The target is a bacterial protein of the vicinal oxygen chelate (VOC) family.

Target sequence: MQVSKDSIDLGIIVTDEKAAVGFYRDTLGLEWEGELALPGGRMYRLKCGTTVIKLVKLERTPTAKPEPGGPMRGLGYRYFTISVPDIRGLVAQLEAKGVRPTVPVTEFRPGVTIAMVTDPEGNTIEFLQNT

The binder is a nanobody, which starts as: QVQLQESGGGLVQTGGSLRLSCKASGRTSNIFLMAWSRQAPGKQREFVASILMFGGSAYYSGSVKGRFTVSRDNAKETVYLQMNDLKPEDSAVYYCAAILVRINPVSPDNYRYWGRGTQVTVSS

The two are predicted to dock like this:
């Protein structure tokens, strides 16, 4: 298999597109790419480096929820990672905006520091800094 | 809340071995990671080893890699640090830490816990 792009994209089905766009675009500061109509819904696109985060609001909101209890309590896609140059500065900014980490800034091995937050849908985002 | 109880420290000769234990009690199901750190007099606390409570991946500082092994006994809710080929520079107070996942984002509960430490002294 050959790829034509250095990264994958992520699709996230959301119940509240205003809250989701507000979090990814305004709170995280990701680059707005645009929005487009889909059969049965709407997609809101934000760039994270070469990755596109696709927030999808369906006209018929699904009732099934992700497995609760944090990223380690269920099978499937449970979190994704955004590598950042200054994790402590980022987390301080997020806390000032009312985003409380679910895992605090933690050096889990030499030269690798992580933190975790949740988005408005309860999805886990890991931030990671290599030094 | 989580409480951490360390044991197994003591005096040992260079080249000897010790096994430290850290027993976790309380709401332990939310523990994401347990770690060992150490602090010698006049020095900053340094990372020694960590283990993920899910999957069991273990990580080590360069100074102890190959000599120390961190492991977990799920049935006893205990993490161990097996320290082999001990050197005088390994002398320190060894601390156990637990990092929890905050499941309820509005909870005031602390999600980083420390033990009281156990002294390891390696004689020449």
């Amino acid at each position: 298999m050959q790829v034509s792009k250095d990264s994958i994209d992520l699709g996230i089905i959301v119940t509240d597109e205003k809250a989701a766009v507000g979090f990814y675009r305004d709170t995280l500061g990701l680059e707005w790419e645009g929005e487009l109509a889909l059969p049965g819904g709407r997609m809101y696109r934000l760039k994270c480096g070469t990755t596109v985060i696709k927030l999808v609001k369906l006209e018929r909101t699904p009732t099934a929820k992700p497995e609760p209890g944090g990223p380690m309590r269920g099978l499937g896609y449970r979190y994704f990672t955004i590598s950042v140059p200054d994790i402590r500065g980022l987390v301080a900014q997020l806390e000032a905006k009312g985003v409380r980490p679910t895992v605090p800034v933690t050096e889990f091995r030499p030269g690798v520091t992580i933190a975790m937050v949740t988005d408005p849908e309860g999805n886990t985002i890991e931030f990671l800094q290599n030094t | 809340q989580v409480q951490l109880q360390e044991s197994g420290g003591g005096l040992v000769q260079t080249g000897g071995s010790l096994r430290l234990s850290c027993k976790a009690s309380g709401r332990t199901s939310n523990i994401f990671l347990m770690a060992w750190s150490r602090q010698a007099p006049g020095k900053q606390r340094e990372f020694v080893a960590s283990i993920l409570m899910f999957g069991g991946s273990a990580y080590y500082s360069g100074s102890v890699k190959g000599r120390f092994t961190v492991s977990r006994d799920n049935a006893k809710e205990t993490v161990y640090l097996q320290m082999n080929d001990l050197k005088p520079e390994d002398s320190a107070v060894y601390y156990c830490a637990a990092i929890l996942v905050r499941i309820n984002p509005v909870s005031p509960d602390n999600y980083r816990y420390w033990g009281r430490g156990t002294q390891v002294t390696v004689s020449s």

The site runs from a loop (target Arg100 to Val105) into a strand (Thr106 to Arg109), with target Met72, Arg73, Pro110, Ile114 and Met116 alongside. Numbering is sequential along each chain, and residues belong to the binder unless assigned to the target. All structures and outcomes here are computed, and none has been confirmed by experiment. Each mutant is compared with its parent, the best design up to that point.

## Mutant 1

The mutations are p.Tyr59Leu and p.Arg102Tyr. Tyr59, in CDR2, rests against target Phe108 and Arg109, while Arg102, in CDR3, hydrogen-bonds to the backbone of target Pro101 and Thr102. Introducing both is predicted to lower binding sharply. No reliable complex emerges, so neither can be singled out.

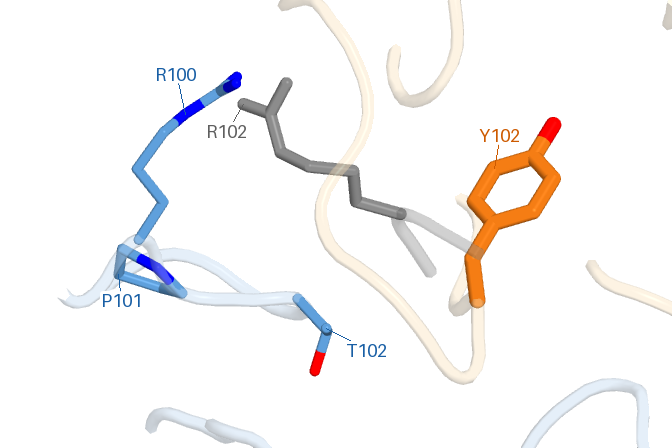
Mutation p.Arg102Tyr beside target Arg100, Pro101 and Thr102, with the old side chain gray, the new one orange and target residues blue. Here and below, any dashes link polar atoms that lie close in one sampled model; the discussion ignores those that don't recur across predictions.

## Mutant 2

Here p.Phe32Tyr alters a CDR1 ring lying on target Met72, Val103 and Ile114, and p.Pro105Asp alters a CDR3 residue whose backbone hydrogen-bonds to target Arg100. Once they are made, the modelled interaction is undermined. The binder's placement becomes uncertain; a hydroxyl may be costly to bury in that nonpolar patch.

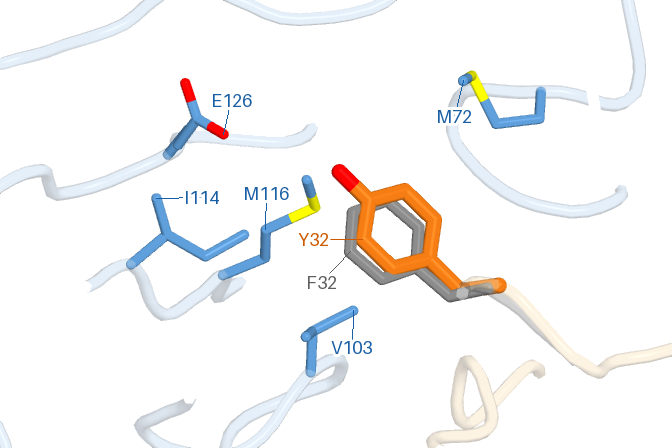
Mutation p.Phe32Tyr among target Met72, Val103, Ile114 and Met116.

## Mutant 3

Both p.Ser50Thr and p.Phe54Val lie in CDR2, where Ser50 hydrogen-bonds to the backbone of target Phe108 and Phe54 touches target Met72. The predicted effect is favorable, and this mutant becomes the parent. Thr50 keeps the bond, and Val54 meets target Met72 and Arg73, although Leu33 leaves target Phe108. Compact, branched side chains may fit better at either position.

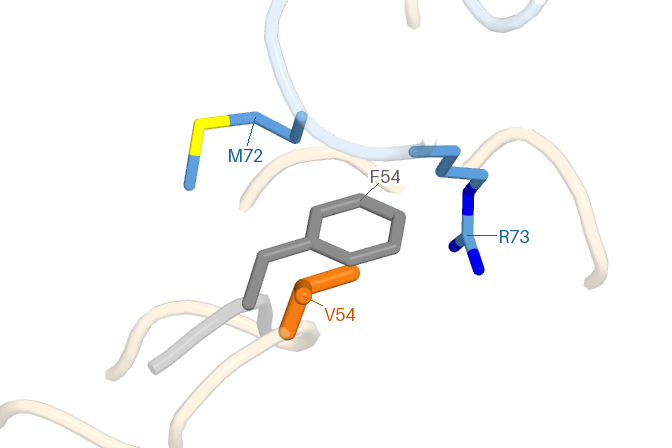
Mutation p.Phe54Val beside target Met72 and Arg73.

## Mutant 4

This mutant pairs p.Phe32Trp with p.Arg102Gln. Phe32 now nestles among target Met72, Val103, Phe108, Ile114 and Met116, and Arg102 lies along target Thr102. Introducing the pair is expected to lower binding greatly. No dependable arrangement is found; the indole may be too bulky, or glutamine a poor substitute for arginine.

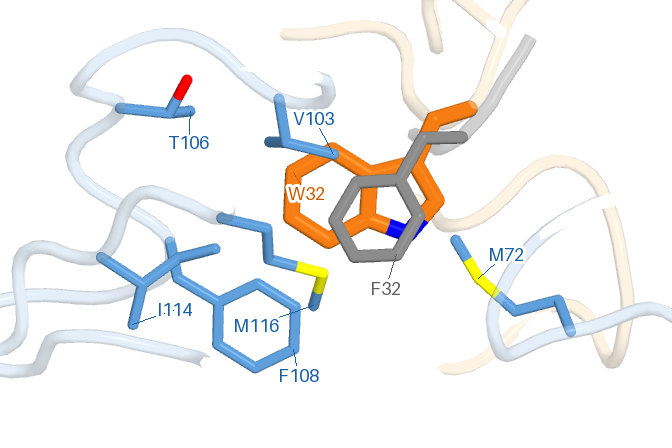
Mutation p.Phe32Trp among target Met72, Val103, Phe108 and Ile114.

## Mutant 5

The mutations p.Ser29Glu, p.Pro105Trp and p.Val106Asn affect residues that hydrogen-bond through their backbones: Ser29 (CDR1) to target Arg73, the other two to target Arg100. With these in place, the computed interaction weakens. Trp105 keeps its bond and reaches target Thr102 and Thr118, but Glu29 and Asn106 lose theirs, which may outweigh the added packing.

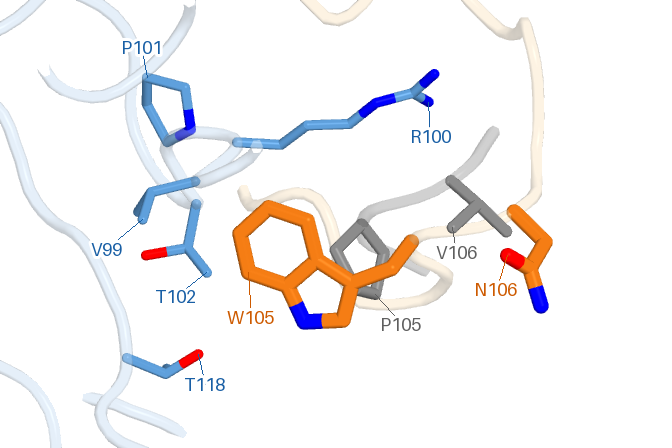
Mutations p.Pro105Trp and p.Val106Asn near target Arg100, Thr102 and Thr118.

## Mutant 6

Late in CDR3 come p.Tyr111Phe and p.Arg112Leu. Tyr111 grazes target Pro104, and Arg112 hydrogen-bonds to the backbone of target Val105. The prediction is strongly unfavorable, with no trustworthy complex. Leucine's side chain cannot donate a hydrogen bond, which is one plausible cause.

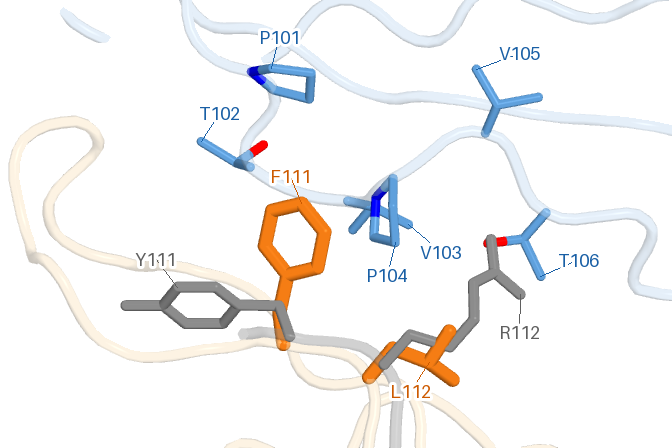
Mutations p.Tyr111Phe and p.Arg112Leu near target Pro104 and Val105.

## Mutant 7

In CDR3, p.Leu100Val accompanies p.Pro105Ile. Leu100 skims target Thr102 to Pro104, and the Pro105 backbone bonds to target Arg100. Introducing them is predicted to lower binding. The binder has no settled position, perhaps because proline's rigidity helps shape the loop.

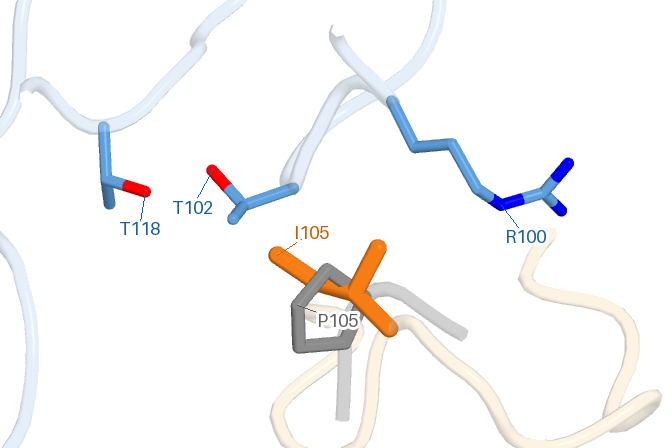
Mutation p.Pro105Ile near target Arg100, Thr102 and Thr118.

## Mutant 8

Two tyrosines change through p.Tyr59Phe and p.Tyr111Gly. The first covers target Phe108 and Arg109, and the second brushes target Pro104. Once both are replaced, the modelled interaction is strengthened, giving a new parent. Phe59 and Gly111 retain those contacts, suggesting that neither hydroxyl is needed. Phe32 loses target Phe108 and Val106 its bond to target Arg100, so the contacts do not explain the gain.

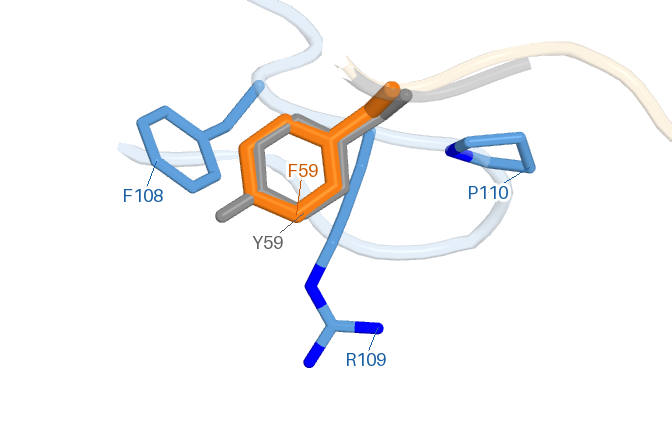
Mutation p.Tyr59Phe beside target Phe108, Arg109 and Pro110.

## Mutant 9

The mutations p.Leu100Met and p.Gly111Met replace two residues in glancing contact with the target loop around Pro104. They have essentially no predicted effect, and the parent stays. Met100 remains peripheral and Met111 settles against target Pro104, so extra nonpolar contact here seems to add little.

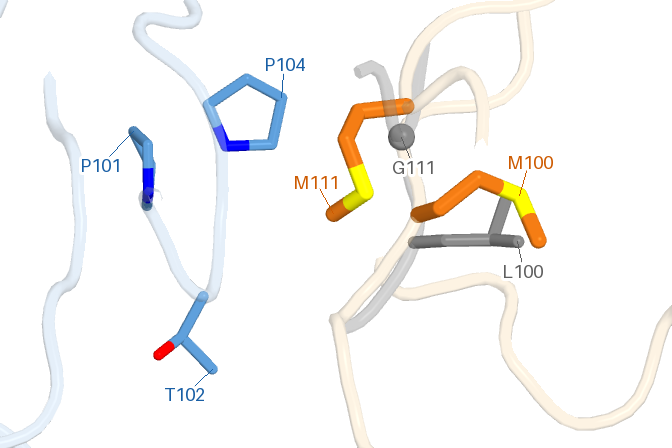
Mutations p.Leu100Met and p.Gly111Met near target Pro101, Thr102 and Pro104.

## Mutant 10

CDR3 receives p.Ile99His, p.Leu100Tyr and p.Asn110Trp. Ile99 presses on target Pro104 and Thr106, while the other two only skirt the target loop. Introducing all three is expected to lower binding steeply. No credible complex forms; three new rings may crowd the interface.

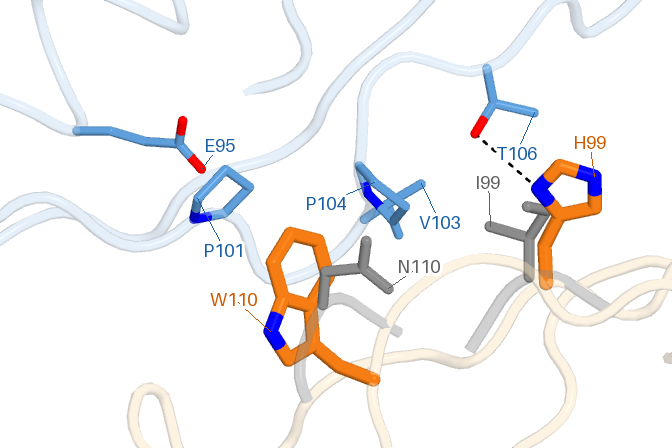
Mutations p.Ile99His and p.Asn110Trp near target Pro101, Pro104 and Thr106.

## Mutant 11

Here p.Thr50Ile joins p.Leu100His. Thr50 bonds to the backbone of target Phe108, and Leu100 lightly touches the target loop. Once these are made, the computed interaction is severely undermined. The geometry is unresolved, but losing the hydroxyl that serine and threonine share at position 50 probably contributes.

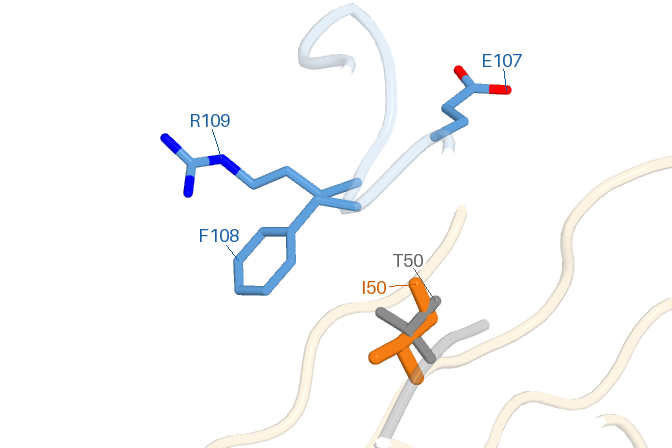
Mutation p.Thr50Ile beside target Glu107, Phe108 and Arg109.

## Mutant 12

Two lysines enter through p.Phe59Lys and p.Arg102Lys. Phe59 lies on target Phe108 and Arg109; Arg102 contacts target Arg100, Pro101 and Thr102. The predicted effect is very unfavorable. Lys59 retains only target Arg109, a like charge, and Lys102 only target Thr102. Lysine apparently fails to replace the aromatic ring, the guanidinium group, or both.

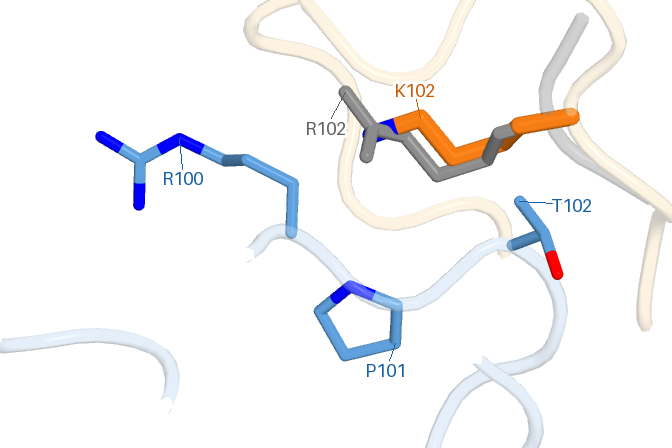
Mutation p.Arg102Lys beside target Arg100, Pro101 and Thr102.

## Mutant 13

The CDR3 mutations are p.Ile99Arg and p.Val101Gln. Ile99 sits against target Pro104 and Thr106, and Val101 against target Pro71 and Val103. Introducing them is predicted to lower binding drastically. The binder cannot be placed reliably, and polar groups probably suit these largely nonpolar surfaces poorly.

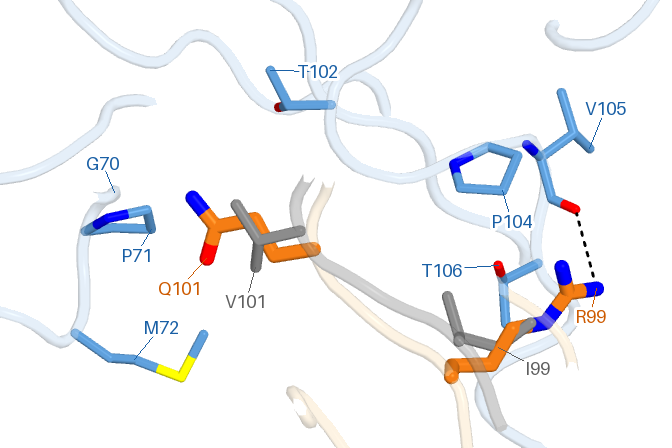
Mutations p.Ile99Arg and p.Val101Gln near target Pro71, Pro104 and Thr106.

## Mutant 14

This mutant combines p.Ile103Pro, p.Val106Gly and p.Gly111Gln in CDR3. Ile103 and Val106 make no lasting contact in the parent, and Gly111 just reaches target Pro104. With all three made, the modelled interaction is strengthened, and they are carried forward.

Gln111 hydrogen-bonds to the backbone of target Pro101 and Thr102 while resting on target Pro104. Gly106 restores a backbone bond to target Arg100, and Leu33 gains target Thr106. Glutamine's amide may supply what methionine lacked, though Gly106 and Pro103, itself still out of contact, could help by reshaping the loop.

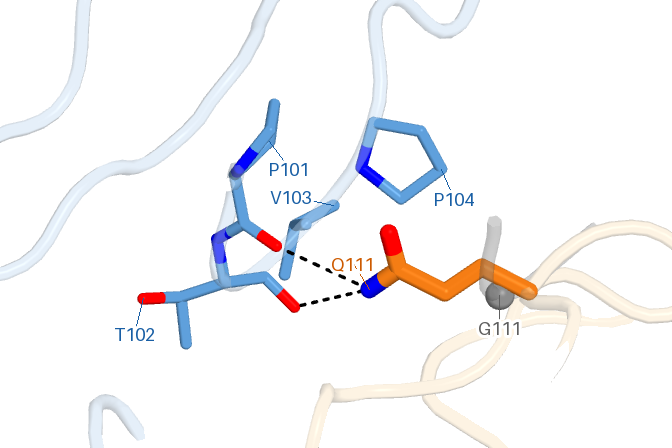
Mutation p.Gly111Gln beside target Pro101 to Pro104.

## Mutant 15

The mutations are p.Val54Phe, p.Arg102Thr and p.Ser107Pro. Val54 touches target Met72 and Arg73, Arg102 spans target Arg100 to Thr102, and the Ser107 backbone bonds to target Arg100. The prediction is unfavorable. Phe54 loses target Arg73, binder Thr102 keeps only its backbone bond, and Pro107 makes no bond. These losses seem to outweigh new packing by Val101 and Pro105.

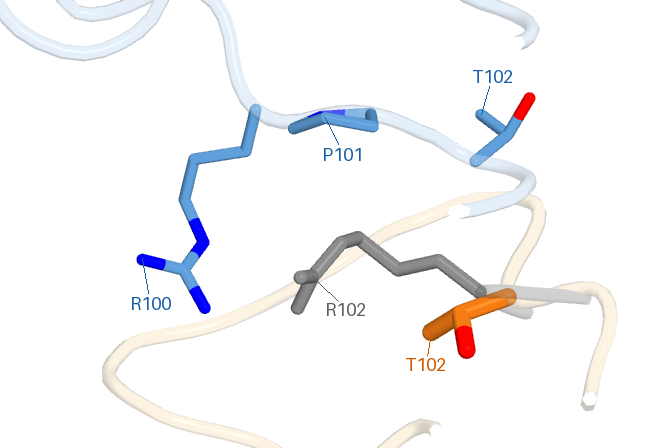
Mutation p.Arg102Thr beside target Arg100, Pro101 and Thr102.

## Mutant 16

Here p.Val54Thr changes the partner of target Met72 and Arg73, and p.Arg102Asn that of target Arg100 to Thr102. Introducing both is expected to lower binding substantially. Thr54 scarcely reaches target Met72, Phe32 loses that residue, and Asn102 keeps only its backbone bond. Reduced packing in both regions is the likely cause.

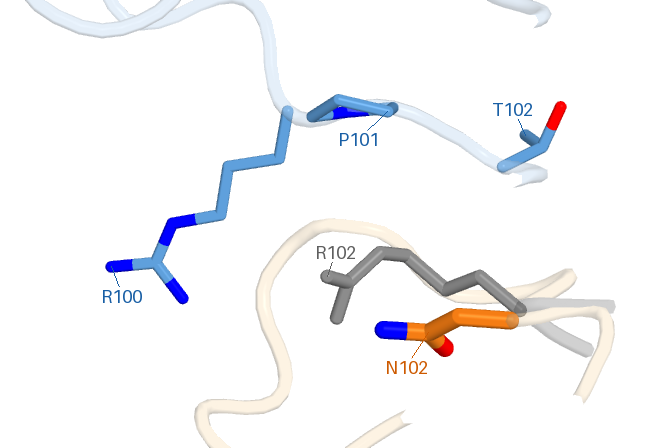
Mutation p.Arg102Asn beside target Arg100, Pro101 and Thr102.

## Mutant 17

This mutant carries p.Ile99Arg and p.Gln111Phe. Ile99 contacts target Pro104 and Thr106, and Gln111 bonds to the target loop's backbone. Once both are replaced, the computed interaction is greatly undermined, leaving no well-defined complex. Arginine may bury a charge, and phenylalanine cannot make the amide's bonds.

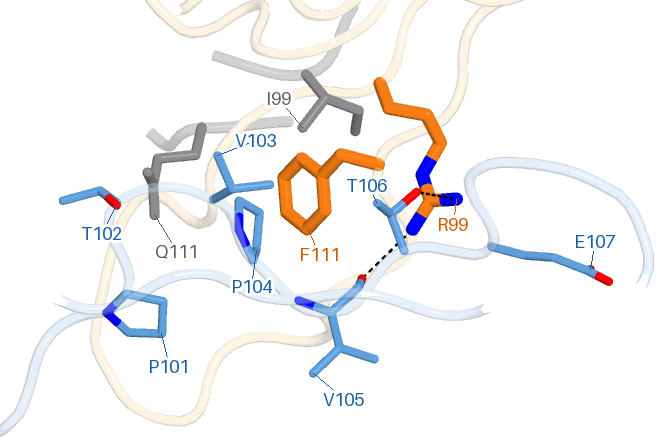
Mutations p.Ile99Arg and p.Gln111Phe along target Pro101 to Glu107.

## The resulting design

Mutant 14 is the best overall, differing from the start by p.Ser50Thr, p.Phe54Val, p.Tyr59Phe, p.Ile103Pro, p.Val106Gly and p.Tyr111Gln. Its predicted binding is far better than the starting design's, although confidence in the interface is moderate.

Its sequence is: QVQLQESGGGLVQTGGSLRLSCKASGRTSNIFLMAWSRQAPGKQREFVATILMVGGSAFYSGSVKGRFTVSRDNAKETVYLQMNDLKPEDSAVYYCAAILVRPNPGSPDNQRYWGRGTQVTVSS

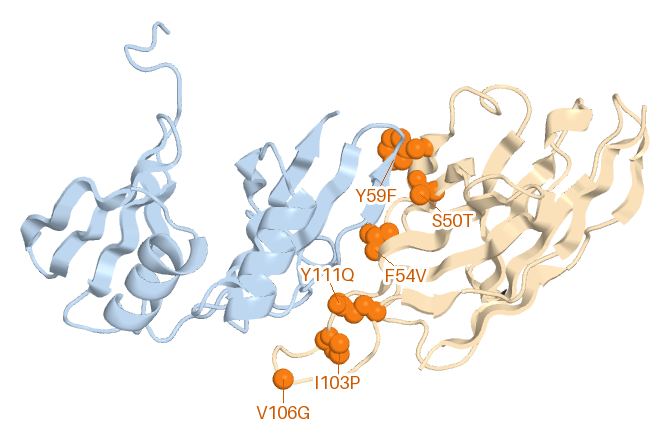
The whole final complex, with the target pale blue, the binder pale orange and side chains that differ from the start as orange spheres.

## What this target wants

Because every mutant carries several mutations, preferences at single positions are inferences. The predictions favor nonpolar side chains over the target's nonpolar surfaces: Phe32 and Val54 around target Met72, Ile99 on target Pro104 and Thr106, and Leu33, Phe59 and framework Phe47 along target Thr106 to Pro110.

They also favor hydrogen bonds to exposed target backbone: a small hydroxyl side chain at position 50 for target Phe108, Arg102 and Gln111 for target Pro101 and Thr102, and Arg112 for target Val105. Arg102 is preferred despite the like charge of nearby target Arg100, which bonds to the backbone of binder Pro105, Gly106 and Ser107.

The predictions disfavor designs that replace Arg102 or Pro105, enlarge Phe32, remove the hydroxyl at position 50, or put polar or charged groups at binder positions 54, 59 or 99 in place of nonpolar packing.